# A nanobody against a HicA family toxin: design review

The site on this bacterial addiction module toxin of the HicA family poses a problem of mixed chemistry. Leucine and methionine side chains lie close to acidic and basic ones, across helices, loops and a short piece of strand. Covering such a surface displaces water from nonpolar and charged groups alike, and a binder has to accommodate both.

Target sequence: MTPKLPSFNACQVISILKRHGFALDRQSGSHAVFIHSDGRRTTVPIHGKRDLGKGILHQIMKDAELTLDDMMKG

Starting nanobody (VHH): QLQLVETGGGLVKPGGSLRLSCVVSGFPVLESHMAWVRQAPGKELEWVSTISAFLGTTYYEDSVRGRFTISTDNAKNTLYLQMSSLKPEDTAVYYCARSLRPRSRNPSDYDPWGQGTQVTVSS

Predicted complex (target, then binder):
């Protein structure tokens, strides 16, 4: 059985990003840019409490260099 | 008890190929960044390649890009390094390790480590 990434909304993803050292750099409309002091950056779409699409979530994980374990542990 | 066991090293002529394996116990490879790191005689540890297994994203040190391929078999919880077009400067002990970051030159970012397998590229 392959572990599945659960659904996350923007608030949950932002909480994970902040726990991993990311801070809000700027917000442009419905998108917020988060940056880490080591140069990593990612963009989180903000659409209320709707869950992020899996493709967007995977891109955030790639940009932020987060593992599945990082996402599951919060 | 976390355990990483490397196999597949050996003696090979320049231009040859080897496939290294790392069997992982105690944690799922799929949930991790997994890396190969090497150490040549008298030299510092050198990061070689990382795979972020869930996403399948791969990273390579510049000198091995195009010659080495990192992969996983998640059903066997095993990490691989396919090495081709081997050069004498690839001679080293190769370690597999779980990595905190996809790309790091800091040895403290790797835990746990395997015991290593020797790769020797010589005429």
């Amino acid at each position: 059985m392959t572990p599945k990434l659960p659904s996350f909304n923007a608030c949950q993803v932002i909480s994970i990003l902040k726990r991993h050292g990311f801070a809000l750099d700027r917000q442009s409309g419905s998108h917020a840019v988060f940056i880490h002091s080591d140069g990593r950056r990612t963009t989180v779409p903000i659409h209320g409490k709707r869950d992020l699409g899996k493709g967007i979530l995977h891109q955030i994980m790639k940009d932020a260099e987060l593992t599945l374990d990082d996402m599951m542990k919060g | 008890q976390l355990q990483l066991v490397e196999t597949g090293g050996g003696l090979v002529k320049p231009g040859g190929s080897l496939r290294l394996s790392c069997v992982v116990s105690g944690f799922p490879v799929l949930e991790s960044h997994m890396a190969w790191v090497r150490q040549a005689p008298g030299k510092e540890l050198e990061w070689v390649s990382t795979i972020s297994a869930f996403l399948g994203t791969t990273y390579y040190e510049d000198s091995v890009r195009g010659r080495f391929t990192i992969s996983t078999d998640n059903a066997k919880n095993t990490l691989y390094l396919q090495m081709s077009s081997l050069k004498p400067e690839d001679t080293a002990v190769y370690y597999c390790a779980r990595s905190l970051r996809p790309r790091s030159r800091n040895p403290s970012d790797y835990d746990p480590w395997g015991q290593g397998t020797q790769v020797t590229v010589s005429s």

All structures and changes in binding described here come from computation, not measurement. Residues are numbered sequentially along each chain, not by an antibody scheme. Each design is built on the best one so far, the incumbent, and compared with it.

## Contacts across the three binding loops

All told, the variant combining p.Leu30Ser in CDR1 with p.Pro102Leu in CDR3 is predicted to bind more weakly than the start. In the starting design, binder Leu30 rests against target Pro3, and binder Pro102 against target Glu65. The variant cannot be placed reliably, so its contacts are unknown. Serine would offer the target's proline less nonpolar surface, but this pair alone cannot assign the blame.

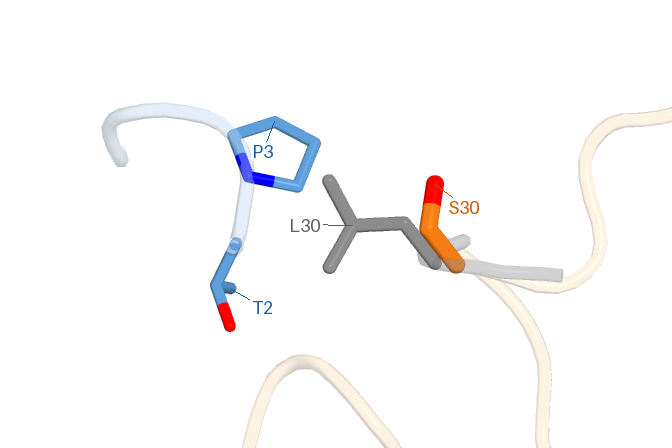
The p.Leu30Ser substitution near target Thr2 and Pro3, with the old side chain gray, the new one orange and target residues blue. Only one of the repeated predictions is pictured each time, with dashes for its possible hydrogen bonds; only those that persist from model to model count as bonds in the text.

The sequence containing p.Phe54Arg in CDR2 is predicted to bind more loosely. Binder Phe54 sits against target Leu5, Met61 and Leu68, a hydrophobic patch. The arginine design yields no dependable structure, but a charged group is plausibly a poor replacement for an aromatic ring among these side chains. Phe54 stays.

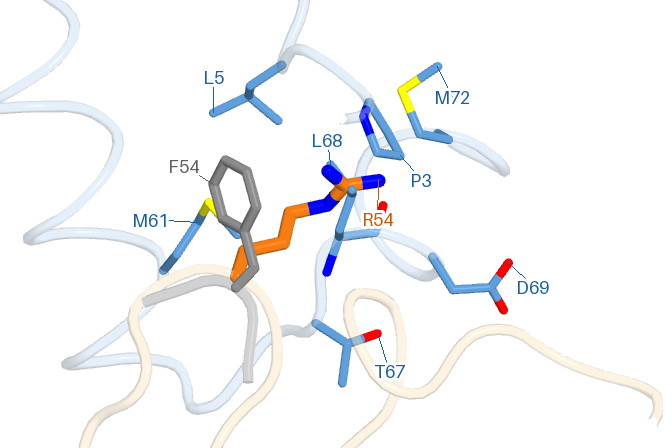
The p.Phe54Arg variant laid onto the earlier design's pose, with target residues including Leu5, Met61 and Leu68.

If we introduce p.Leu30Thr in CDR1 and p.Arg101Gln in CDR3, we can expect looser binding. In the incumbent, Leu30 touches target Pro3, while binder Arg101 forms salt bridges with target Asp38 and Glu65, close to the like charge of target Arg40. Threonine is smaller than leucine and glutamine cannot form salt bridges, so either could matter. With the variant's placement uncertain, the cause remains open, and neither is kept.

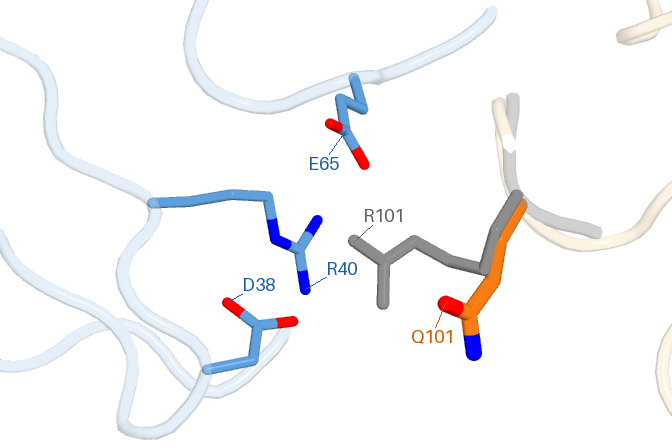
The p.Arg101Gln substitution, with the variant laid onto the earlier design's pose near target Asp38, Arg40 and Glu65.

Consider p.His33Thr in CDR1, which is predicted to hurt binding. Binder His33 hydrogen-bonds to the backbone of target Glu65 and lies against target Thr67. Threonine may be too short to reach that backbone, although there is no trustworthy model of the variant complex to confirm it. The start remains the incumbent.

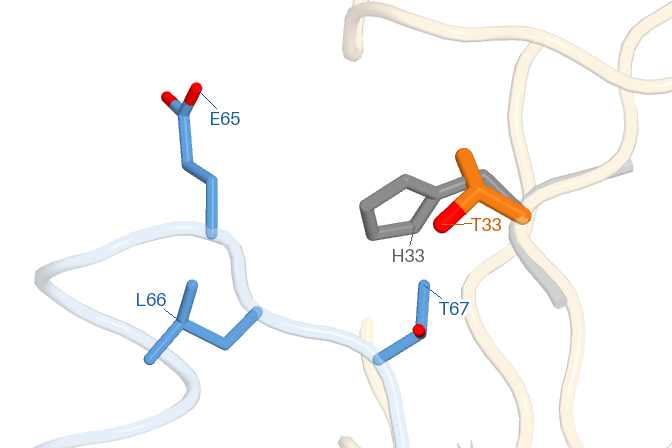
The p.His33Thr variant laid onto the earlier design's pose, beside target Glu65, Leu66 and Thr67.

All told, the design with p.Pro102Leu alone is computed to bind about as well as the incumbent. Leucine keeps proline's packing against target Glu65 and adds a hydrogen bond to it through the binder backbone, with no net benefit, so Pro102 stays. This suggests that the earlier loss with this substitution came from its partner, p.Leu30Ser, or from the combination.

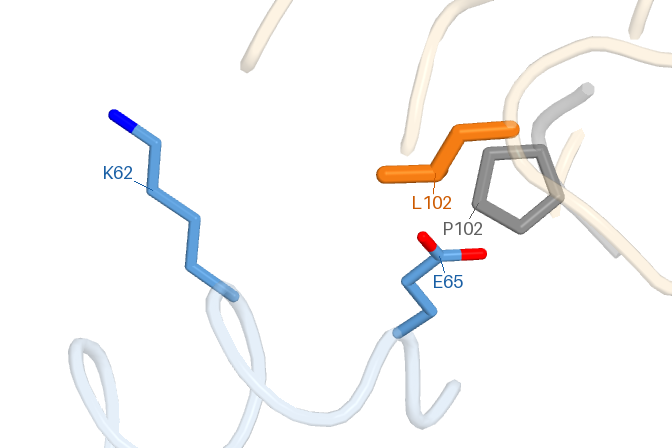
The p.Pro102Leu substitution beside target Lys62 and Glu65.

## CDR1 beside target Asp69

The sequence containing p.Glu31Ser and p.Ser32His is predicted to bind more tightly. Binder Glu31 uses its backbone to hydrogen-bond with target Thr67 and the backbone of target Asp69. It also packs against target Leu68 and Asp69, bringing negative charges together. Ser31 preserves the hydrogen bonds while shedding that packing and the charge. Next door, binder Ser32 only grazes target Thr67, whereas His32 settles against target Asp69.

Reduced repulsion, the new histidine contact or both could explain the gain. The substitutions are carried forward together in the new incumbent.

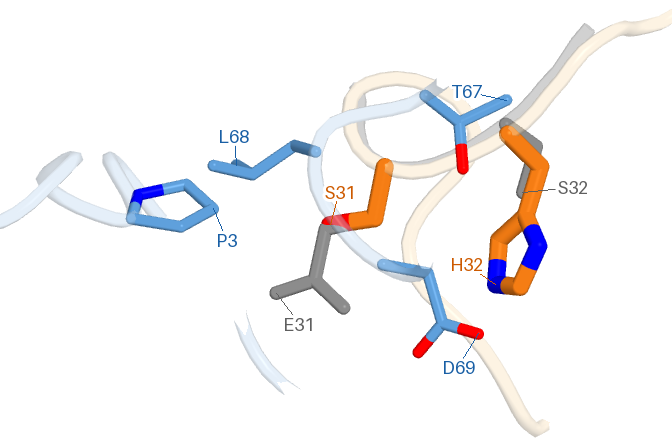
The p.Glu31Ser and p.Ser32His substitutions with target Pro3, Thr67, Leu68 and Asp69.

## The edges of CDR1 and CDR2

If we introduce p.Pro28Leu in CDR1 and p.Tyr59Pro in CDR2, the prediction is much looser binding. Binder Pro28 has no persistent contact with the target, and binder Tyr59 only brushes target Glu65, so these contacts do not explain the loss. No reliable complex emerges for the variant. Because proline restricts the backbone, removing one and adding another may distort the loops or their support. Both substitutions are dropped.

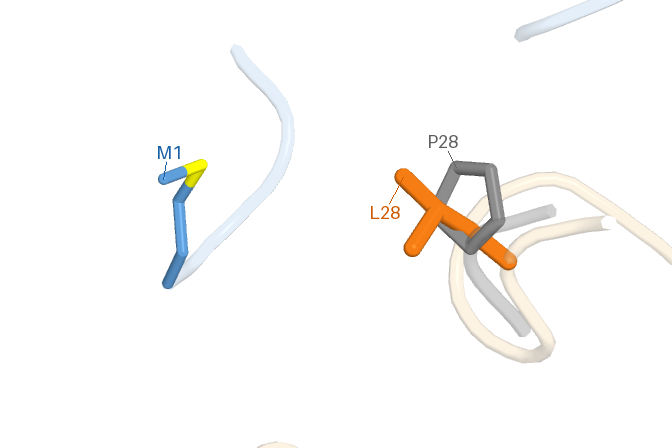
The p.Pro28Leu substitution near target Met1.

Take p.Tyr59Trp, which leaves predicted binding essentially unchanged. Like tyrosine, tryptophan makes only glancing contact with target Glu65. Nearby, packing against target His58 passes from binder Leu55 to Phe54. The larger ring appears tolerated but finds little more to touch, and the incumbent keeps Tyr59.

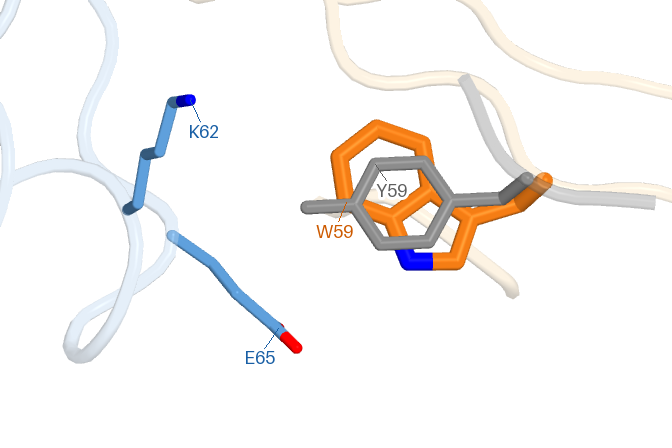
The p.Tyr59Trp substitution near target Lys62 and Glu65.

## CDR2 against the target helix

All told, the p.Leu55Tyr variant is predicted to bind far more weakly. Binder Leu55 lies against His58, Met61 and Lys62 on a target helix. Tyrosine still meets His58 and Met61 but loses Lys62. A long, flat ring may fit this surface less well than a compact branched chain, though the lost contact alone hardly accounts for so large a drop. Leu55 stays.

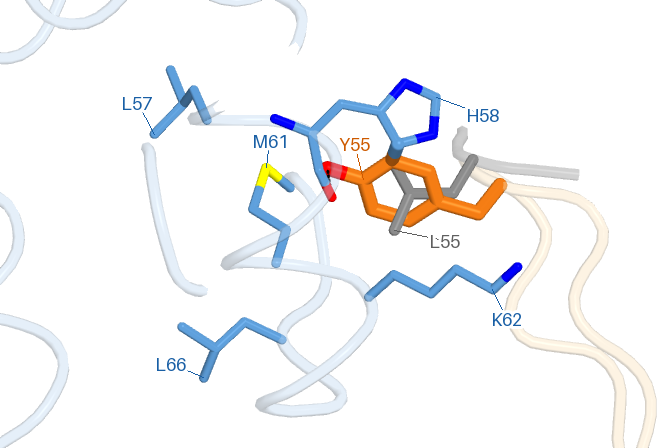
The p.Leu55Tyr substitution among target residues including His58, Met61 and Lys62.

## The target stretch from Glu65 to Asp70

The sequence containing p.His33Arg in CDR1 is predicted to bind much more tightly. Arginine retains histidine's hydrogen bond to the backbone of target Glu65 and its packing against target Thr67, and it adds a salt bridge with target Asp70. Its length and positively charged, hydrogen-donating tip seem to let it serve backbone and carboxylate at once.

In CDR3, binder Arg103 also gains a hydrogen bond to the backbone of target Asp38 and packs against target Arg40 despite their like charges, so some of the benefit may arise there. This design becomes the incumbent.

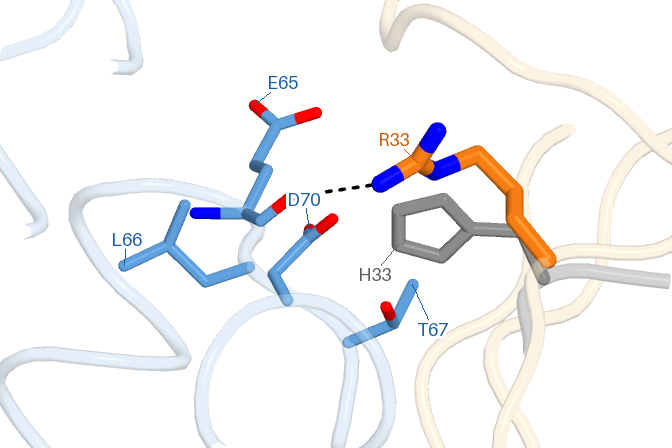
The p.His33Arg substitution with target Glu65, Leu66, Thr67 and Asp70.

If we introduce p.Ser52Asn in CDR2, we can expect tighter binding. Binder Ser52 makes no lasting contact with the target, while Asn52 hydrogen-bonds to the backbone of target Leu66. The longer amide side chain probably spans a gap that the serine hydroxyl cannot. Asn52 joins the incumbent.

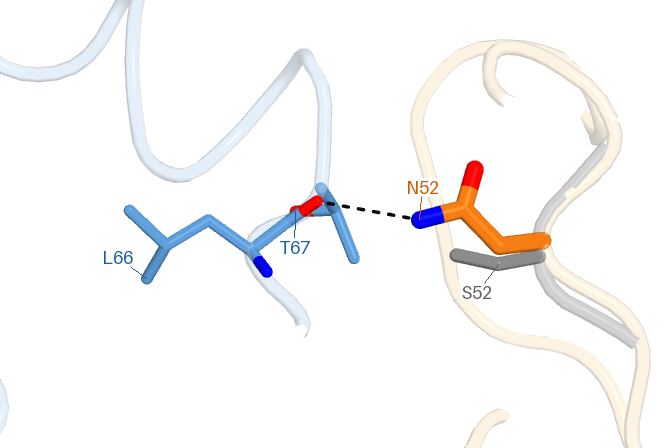
The p.Ser52Asn substitution beside target Leu66 and Thr67.

Turn to p.Ser31Asp in CDR1, which makes little difference to predicted binding. In the current incumbent, Ser31 touches target Leu68 and shares a backbone-to-backbone hydrogen bond with target Asp69. Aspartate loses the packing but keeps the bond, which needs no particular side chain. Its tolerance here argues against attributing the earlier gain to charge removal alone; glutamate's longer reach, or the arrival of His32, may have mattered more. Ser31 is retained.

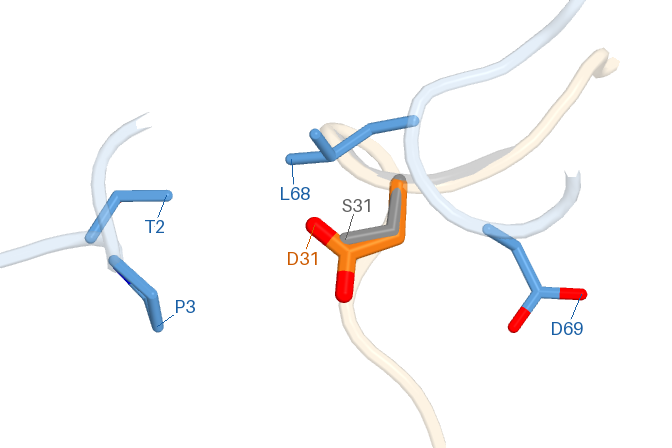
The p.Ser31Asp substitution with target Thr2, Pro3, Leu68 and Asp69.

## The network around target Glu65

All told, the p.Arg103Tyr variant is computed to bind far more weakly. In the incumbent's CDR3, Arg103 forms a salt bridge with target Glu65, hydrogen-bonds to the backbone of target Asp38 and lies against target Arg40 and Glu65. Tyrosine holds no stable contact, and the bridge between binder Arg33 and target Asp70 also disappears. A neutral, rigid ring apparently cannot replace arginine's charge and flexible reach, so Arg103 stays.

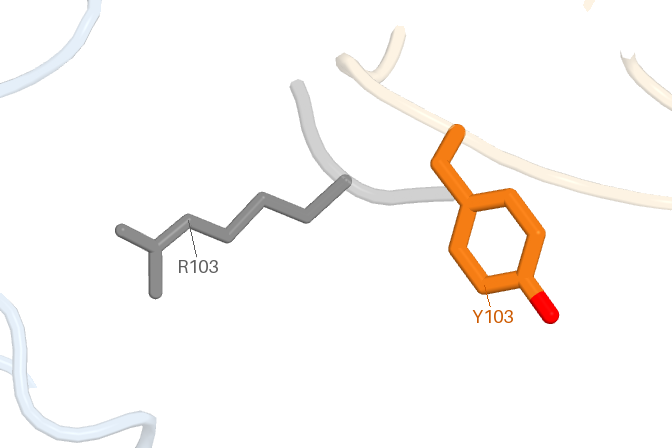
The p.Arg103Tyr substitution, with the old binder laid onto the new pose and no target residue close enough to be drawn.

The sequence containing p.Leu55Met in CDR2 and p.Arg103Lys in CDR3 is predicted to bind much more loosely. Binder Leu55 now contacts target Met61 and Lys62; methionine keeps these and adds target His58, which binder Phe54 ceases to touch. Lys103 preserves the salt bridge with target Glu65 but none of arginine's other contacts, and binder Arg33 again loses target Asp70.

Lysine lacks arginine's broad, flat hydrogen-bonding group, so charge alone may be insufficient at this position. Methionine could also contribute to the loss, however, and neither substitution is kept.

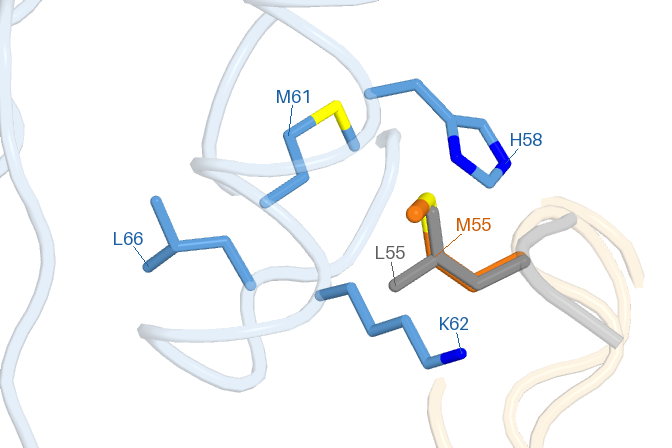
The p.Leu55Met substitution with target His58, Met61, Lys62 and Leu66.

If we introduce p.Arg33Leu in CDR1, the modelled result is looser binding. Leucine gives up arginine's hydrogen bond to the backbone of target Glu65 and its salt bridge with target Asp70, and scarcely reaches target Thr67. Binder Asn52 and Arg103 also lose their hydrogen bonds to the target backbone.

New packing by binder Leu30 and Ser31 and a salt bridge from binder Arg101 to target Asp38 do not compensate. Together with the threonine and histidine designs, this suggests that position 33 needs both reach and a hydrogen-bond donor. Arg33 stays.

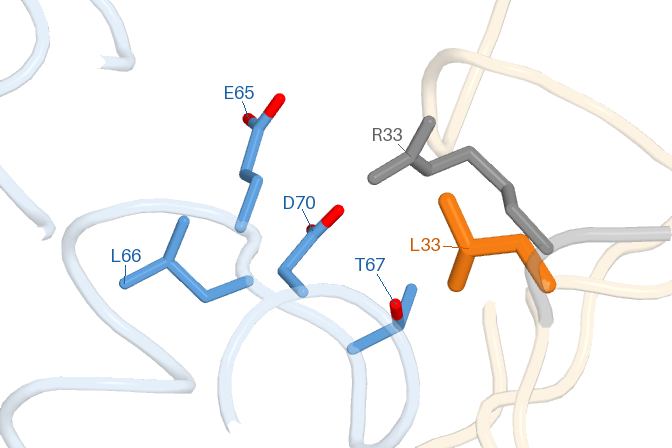
The p.Arg33Leu substitution with target Glu65, Leu66, Thr67 and Asp70.

Consider p.Pro102Lys in CDR3, which is predicted to hurt binding. Lysine keeps proline's packing against target Glu65 and adds a salt bridge to it. Elsewhere, binder Arg33 loses its bridge to target Asp70, binder Phe54 leaves target His58, and binder Arg103 loses its bond to the backbone of target Asp38. Since Glu65 is already paired with Arg103, another positive side chain may disturb the arrangement more than it contributes. Pro102 is retained.

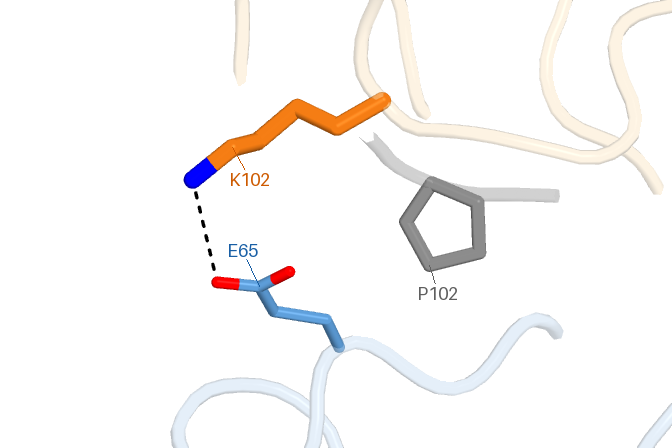
The p.Pro102Lys substitution beside target Glu65, with the old binder laid onto the new pose.

## The whole interface

The best design in this ranked series carries p.Glu31Ser, p.Ser32His, p.His33Arg and p.Ser52Asn. It is predicted to bind far more strongly than the start, and its interface is modelled with confidence.

Final sequence: QLQLVETGGGLVKPGGSLRLSCVVSGFPVLSHRMAWVRQAPGKELEWVSTINAFLGTTYYEDSVRGRFTISTDNAKNTLYLQMSSLKPEDTAVYYCARSLRPRSRNPSDYDPWGQGTQVTVSS

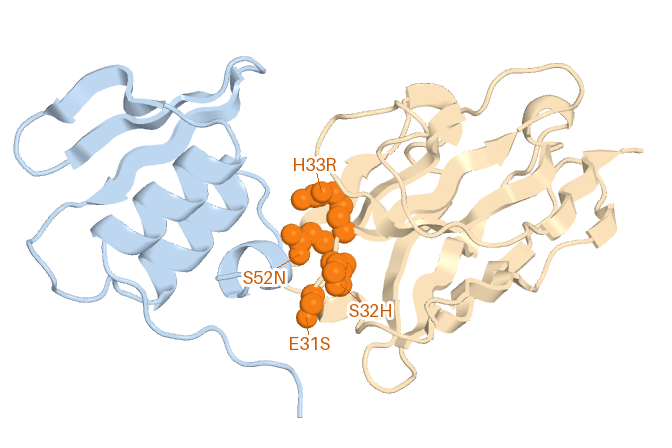
The whole final complex, with the target pale blue, the binder pale orange and side chains that differ from the start shown as orange spheres.

The predictions favor a binder that pairs with the target's acidic side chains while also hydrogen-bonding to its backbone. Arginine does both at binder position 33, engaging target Asp70 and Glu65, and at position 103, engaging target Glu65 and Asp38. Asparagine at 52 reaches the backbone of target Leu66. Beside target Asp69, a short side chain at binder position 31 is favored together with histidine at 32.

For nonpolar contact, the predictions favor keeping binder Phe54 against target Leu5, Met61 and Leu68, binder Leu55 against target Met61 and Lys62, and, less certainly, binder Leu30 against target Pro3. Tryptophan at binder position 59 and leucine at 102 are tolerated without gain.

The predictions disfavor arginine at binder position 54, tyrosine at 55 or 103, threonine or leucine at 33, and lysine at 102. Lysine at 103, methionine at 55, glutamine at 101 and the proline changes at 28 and 59 also warrant caution, although each appears only alongside another substitution.